# Antibody variants against the MG101 HTH domain

The target was the gntR-type HTH domain of MG101, an uncharacterized transcriptional regulator from Mycoplasma genitalium.

Target sequence: AKKNQIIYRYIILKIQSFEWPANTRIFSERQLEIRFNSSRSQIRSVLATLLNKNIIRYTKNTPGYFVCKD

Starting antibody Fv, numbered sequentially along each chain: VH: QVQLVQSGAEVKKPGSSVKVSCKASGGTLDGYLIHWVRQAPGQGLEWMGEIISGVGYIDYNQRFKGRVTITADESTSTAYMELSSLRSEDTAVYYCAREHDRYGHLYIDIWGQGTLVTVSS VL: DIVMTQTPLSLSVTPGQPASISCRSSQSLVRRDGNIYLHWYLQKPGQSPQLLIYEGSNRASGVPDRFSGSGSGTDFTLKISRVEAEDVGVYYCMQHLQSPYTFGQGTKLEIK

All structures and mutation effects here were computed predictions, not measurements.

## 1. H:V55W/L:Y101Q

The H:V55W/L:Y101Q variant, set against the starting design, was predicted to be a far weaker binder. (H: and L: mark the antibody's heavy and light chains; target residues have no prefix.) In CDR-H2, H:V55 had rested against R9 and Y10, while L:Y101 in CDR-L3 had hydrogen-bonded to R35. The variant could not be placed reliably on the target. Tryptophan may have been too bulky, but the effects of the two mutations could not be separated. The start remained the incumbent, the best design so far.

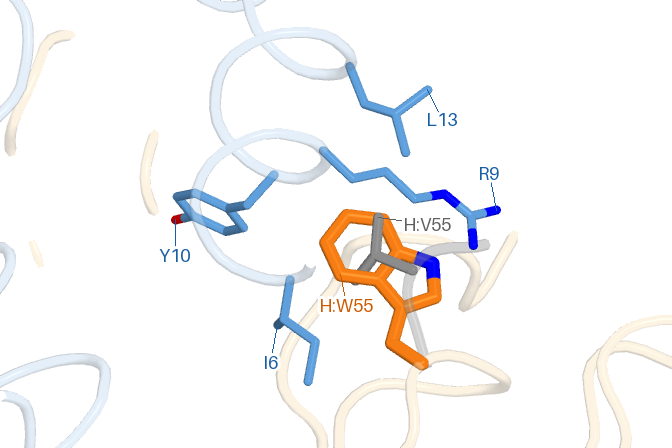
H:V55W beside target I6, R9, Y10 and L13, with the old side chain gray, the new one orange and the target blue. These views use one predicted model apiece and draw its polar contacts as dashes; the description keeps to bonds found in a majority of the models.

## 2. H:Y103Q

For H:Y103Q, the predicted verdict was a loss. The tyrosine in CDR-H3 had lain against P21 and T24, whereas glutamine only grazed R25. Neighbouring H:R102 also lost its packing and salt bridge with E19. The aromatic ring probably helped to seat this stretch of CDR-H3 on the target loop.

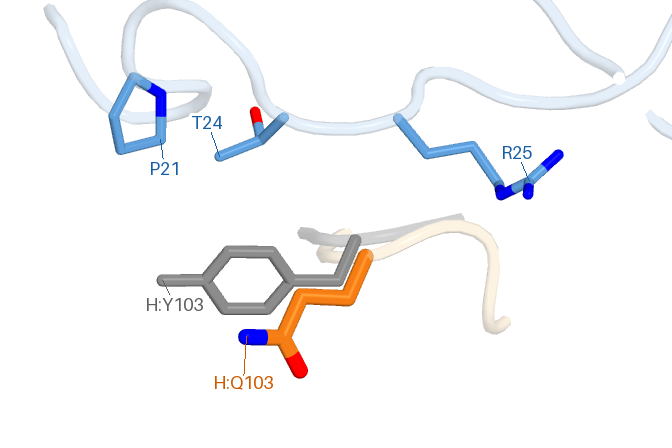
H:Y103Q with target P21, T24 and R25.

## 3. H:E99D/H:D101G

Under H:E99D/H:D101G, the interface was expected to become far weaker. Within CDR-H3, H:E99 had formed a salt bridge with R35. H:D101 had formed another with K14, hydrogen-bonded to Y10, made a backbone hydrogen bond to W20, and packed against W20 and F27. No dependable binding geometry emerged for the variant. Aspartate keeps glutamate's charge with less reach, and glycine removes a side chain altogether, so either could have contributed.

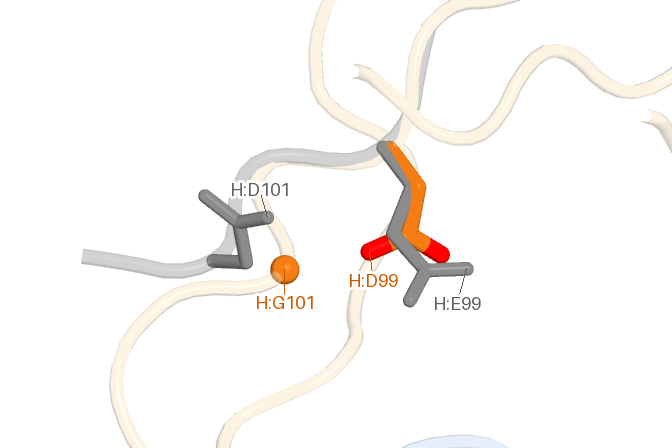
H:E99D/H:D101G, with the incumbent laid onto the variant's pose and no target residue near enough to draw.

## 4. H:H105K

The H:H105K variant was modelled as a stronger binder than the incumbent and replaced it. Histidine and lysine at this CDR-H3 position both merely brushed F27, so the contacts did not explain the gain.

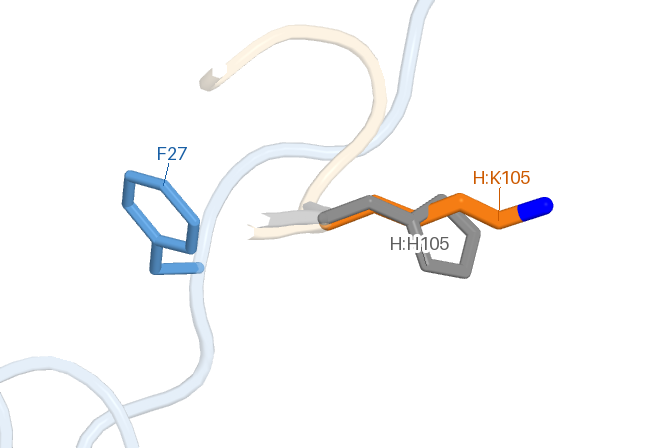
H:H105K next to target F27.

## 5. H:V55Q

The computed verdict on H:V55Q was a large loss. Valine had packed against R9 and Y10, and with glutamine the antibody's placement became uncertain. This single mutation showed that the position was sensitive in its own right. Together with the earlier tryptophan variant, it suggested that this face of the target helix suited a compact, nonpolar side chain.

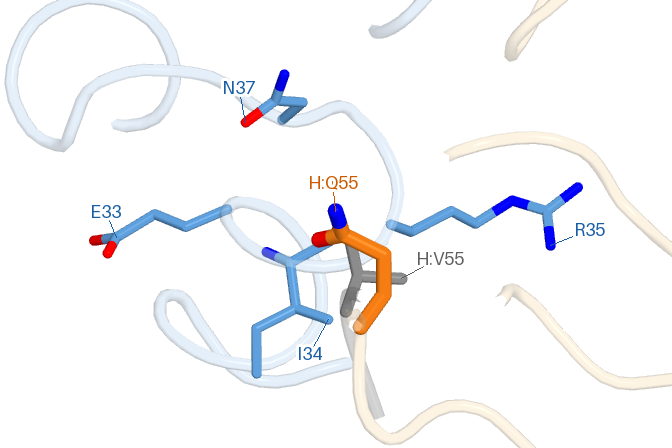
H:V55Q, with the incumbent laid onto the variant's pose, near target E33, I34, R35 and N37.

## 6. H:R102D/H:L106K

With H:R102D/H:L106K, predicted binding became much weaker. In CDR-H3, H:R102 had held E19 through a salt bridge and a hydrogen bond to its backbone, and H:L106 had leaned on F27 and R35. The variant gave no trustworthy pose. In the old geometry, aspartate would have faced acidic E19 and lysine basic R35, making charge repulsion plausible at either site.

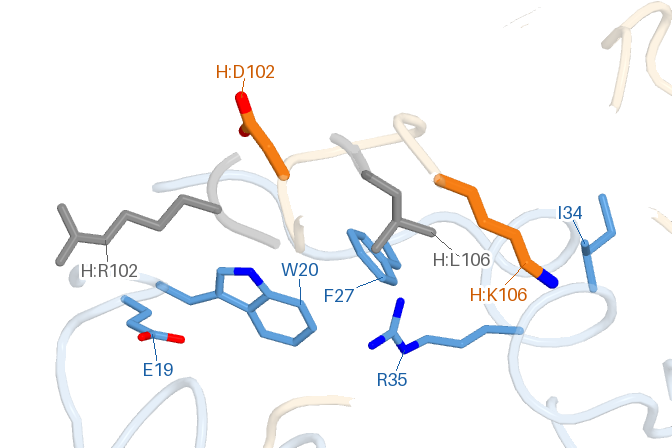
H:R102D/H:L106K among target E19, W20, F27, I34 and R35.

## 7. L:Y101L

Set against the incumbent, L:Y101L was a weaker binder in the prediction. Leucine lacks the hydroxyl of the tyrosine that had hydrogen-bonded to R35, and it kept no consistent target contact. The surroundings shifted too: H:L106 came away from R35, H:D101 lost a hydrogen bond to W20, and L:R31 moved from I34 to R30. New hydrogen bonds from L:H96 to R35 and from the L:R32 backbone to R30 apparently did not compensate.

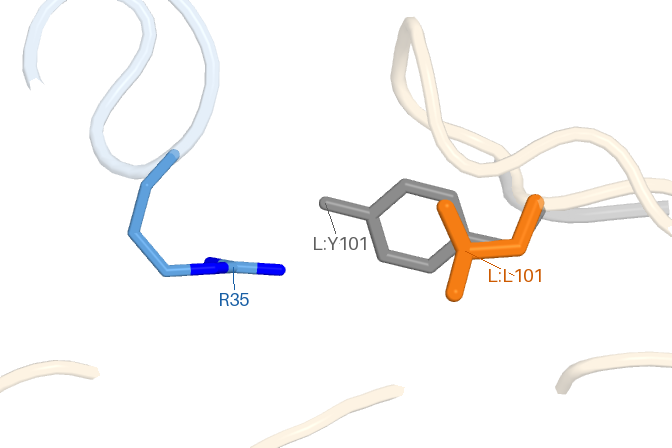
L:Y101L beside target R35.

## 8. H:Y32W/H:G104I

For H:Y32W/H:G104I, the modelled verdict was a large loss. H:Y32 in CDR-H1 had packed against E19 and hydrogen-bonded to it, while the H:G104 backbone in CDR-H3 had bonded to Q31 and the backbone of R25. The new complex was too uncertain to read. Isoleucine may have crowded the close approach that glycine allowed, or tryptophan may have disturbed the E19 contact; neither was tested alone.

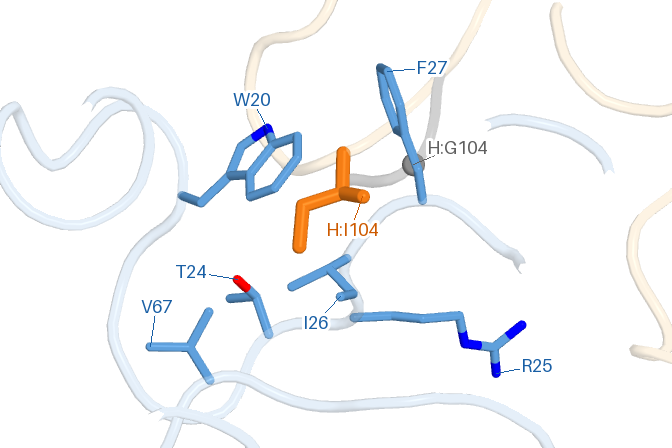
H:G104I with target W20, T24, R25, I26, F27 and V67.

## 9. L:R31H

Under L:R31H, the interface was predicted to become slightly stronger, and the mutation joined H:H105K in the incumbent. Arginine at this CDR-L1 position had packed against I34, and histidine reached both I34 and R30. A mostly neutral ring may have been a more comfortable neighbour for positively charged R30.

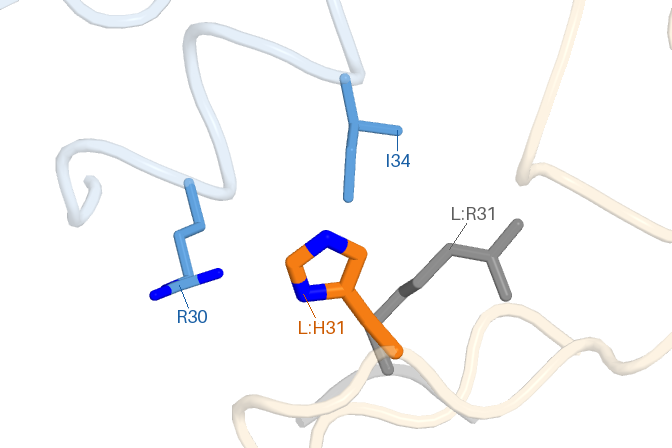
L:R31H beside target R30 and I34.

## 10. H:L33A/L:R32S

The H:L33A/L:R32S variant was computed to be a stronger binder than the incumbent, and both mutations were carried forward. In CDR-H1, H:L33 had pressed against R35, which alanine scarcely reached. In CDR-L1, L:R32 had put a positive charge near R30, whereas serine made no lasting target contact.

Relief of that repulsion was a plausible explanation, as was extra room around R35, but neither mutation was isolated. L:Y101 also lost its hydrogen bond and packing with R35. That bond was therefore dispensable here, a reason not to blame the L:Y101L result on it alone.

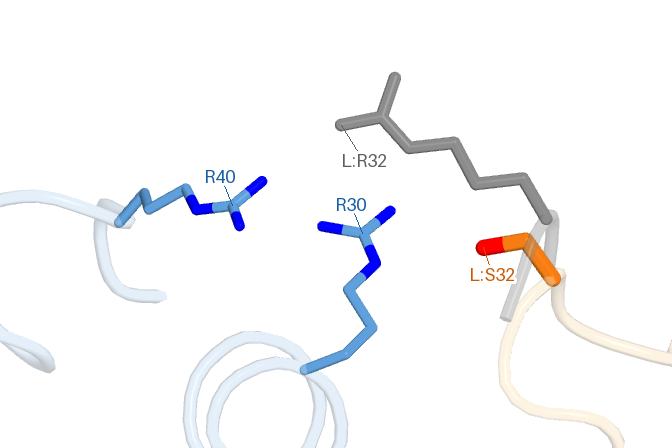
L:R32S with target R30 and R40.

## 11. H:D101V/H:R102D

The predicted verdict on H:D101V/H:R102D was a large loss. Valine retained the packing against F27 but none of aspartate's links to Y10, K14 or W20. The new H:D102 gave up arginine's contacts with E19 and P21, and H:Y32 also let go of E19. CDR-H2 picked up contacts with R9, L13 and R35, but these seemed a poor substitute for the polar network of CDR-H3.

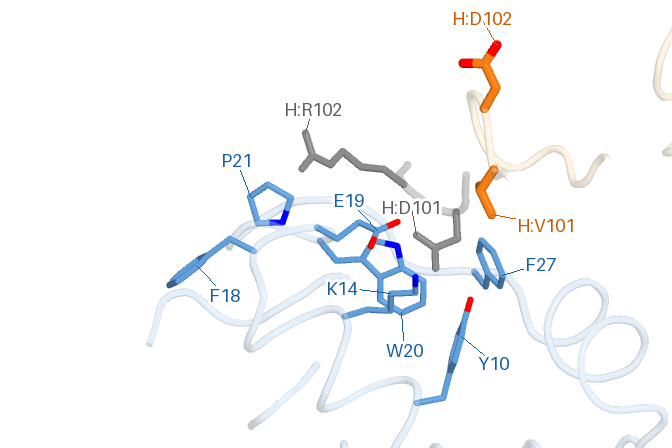
H:D101V/H:R102D among target Y10, K14, E19, W20, P21 and F27.

## 12. L:N35H/L:L97I

With L:N35H/L:L97I, the modelled interface became neither clearly stronger nor weaker, and the incumbent stayed. In CDR-L1, histidine packed against Q31, which asparagine had only skimmed. In CDR-L3, isoleucine preserved leucine's nonpolar contact with I34. Changes elsewhere may have cancelled out: L:D33 gained a hydrogen bond to S28, for example, while H:D101 lost packing and a hydrogen bond with W20.

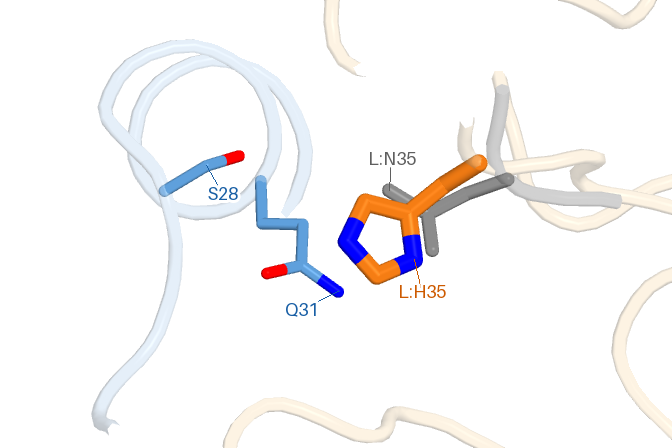
L:N35H near target S28 and Q31.

## 13. H:D101W

Compared with the incumbent, H:D101W was predicted to be a far weaker binder. Tryptophan spread across Y10, F27, Q31 and R35 and kept the backbone hydrogen bond to W20. However, aspartate's salt bridge to K14 and side-chain hydrogen bonds to Y10 and W20 disappeared. H:G104 also lost its bond to Q31, and H:L106 its packing against F27. Broad aromatic contact apparently could not replace a small carboxylate with well-matched partners.

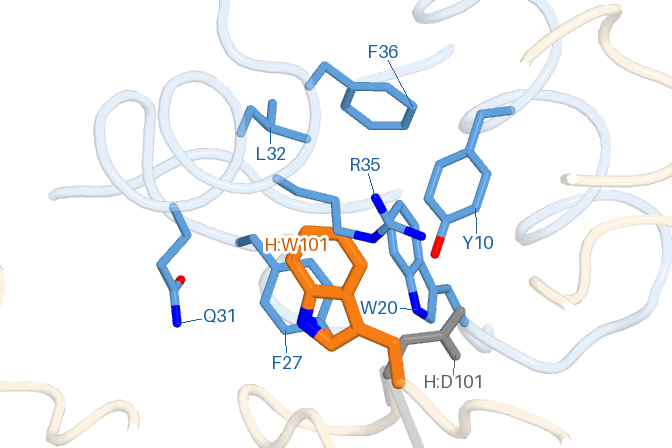
H:D101W among target Y10, W20, F27, Q31 and R35.

## 14. H:G31Q

For H:G31Q, the computed verdict was a large loss. Locally, this CDR-H1 mutation looked harmless, since glutamine kept the backbone hydrogen bond to K14 and added packing against L13. Elsewhere, despite some new contacts, H:I52 left F36, and the backbone bonds from H:V55 to R9 and from H:D101 to W20 were lost. Glycine may have permitted a loop shape that kept the neighbouring CDRs aligned, although the contacts only partly explained so large an effect.

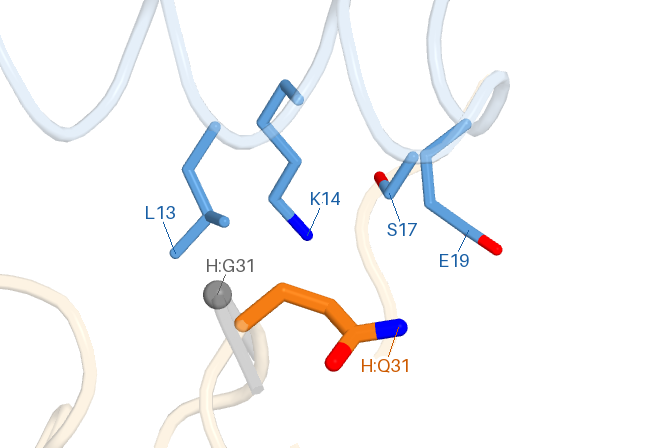
H:G31Q with target L13, K14, S17 and E19.

## 15. L:H31Y

Under L:H31Y, the interface was expected to stay about as strong, so histidine was retained. In the incumbent, L:H31 by then packed against I34 alone, while tyrosine touched both R30 and I34. A backbone hydrogen bond to R9 also passed from H:V55 to H:G54. Either ring seemed adequate at this CDR-L1 position.

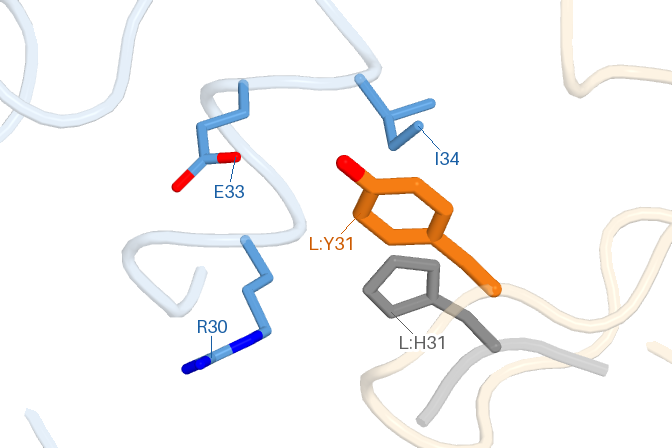
L:H31Y beside target R30, E33 and I34.

## What the predictions favored

The best design carried H:L33A/H:H105K/L:R31H/L:R32S. It was predicted to bind far better than the start, with a confidently modelled interface.

Its sequence was: VH: QVQLVQSGAEVKKPGSSVKVSCKASGGTLDGYAIHWVRQAPGQGLEWMGEIISGVGYIDYNQRFKGRVTITADESTSTAYMELSSLRSEDTAVYYCAREHDRYGKLYIDIWGQGTLVTVSS VL: DIVMTQTPLSLSVTPGQPASISCRSSQSLVHSDGNIYLHWYLQKPGQSPQLLIYEGSNRASGVPDRFSGSGSGTDFTLKISRVEAEDVGVYYCMQHLQSPYTFGQGTKLEIK

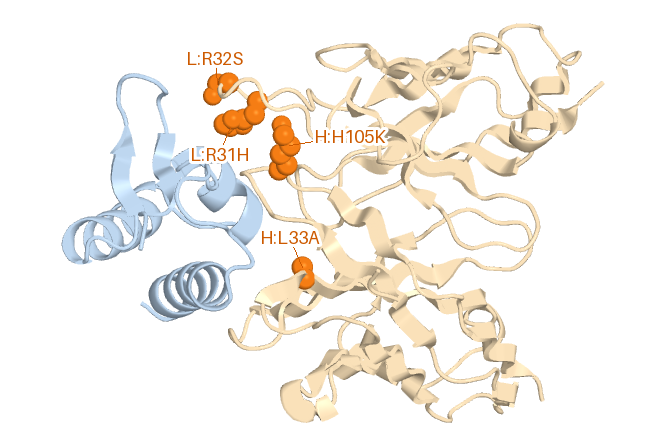
The whole final complex, with the target pale blue, the antibody pale orange and the side chains that differ from the start as orange spheres.

The predictions favored an interface centred on CDR-H3. There, small, acidic H:D101 met Y10, K14 and W20, basic H:R102 paired with E19, and aromatic H:Y103 lay against T24. H:G104 supplied backbone hydrogen bonds and H:L106 nonpolar packing, while H:E99 and H:E50 offered negative charge to R35. Of these positions, only H:D101 and H:Y103 were tested singly, and H:E50 was never varied.

Around that centre, the favored choices were glycine at H:G31, compact, nonpolar H:V55 against R9 and Y10, and tyrosine over leucine at L:Y101. H:Y32 engaged E19, and the unvaried H:I52 and H:Y57 covered I6, Y10 and F36. Target I34 suited a histidine or tyrosine ring at L:31 and appeared to accept leucine or isoleucine at L:97. Small, neutral H:A33 and L:S32 were favored as a pair, and H:K105 helped for no evident reason.

The predictions argued against trading the H:D101 carboxylate for hydrophobic bulk, enlarging the interface glycines, or putting a long polar side chain at H:55. Less directly, through paired mutations, they also argued against placing like charges beside E19, R30 or R35.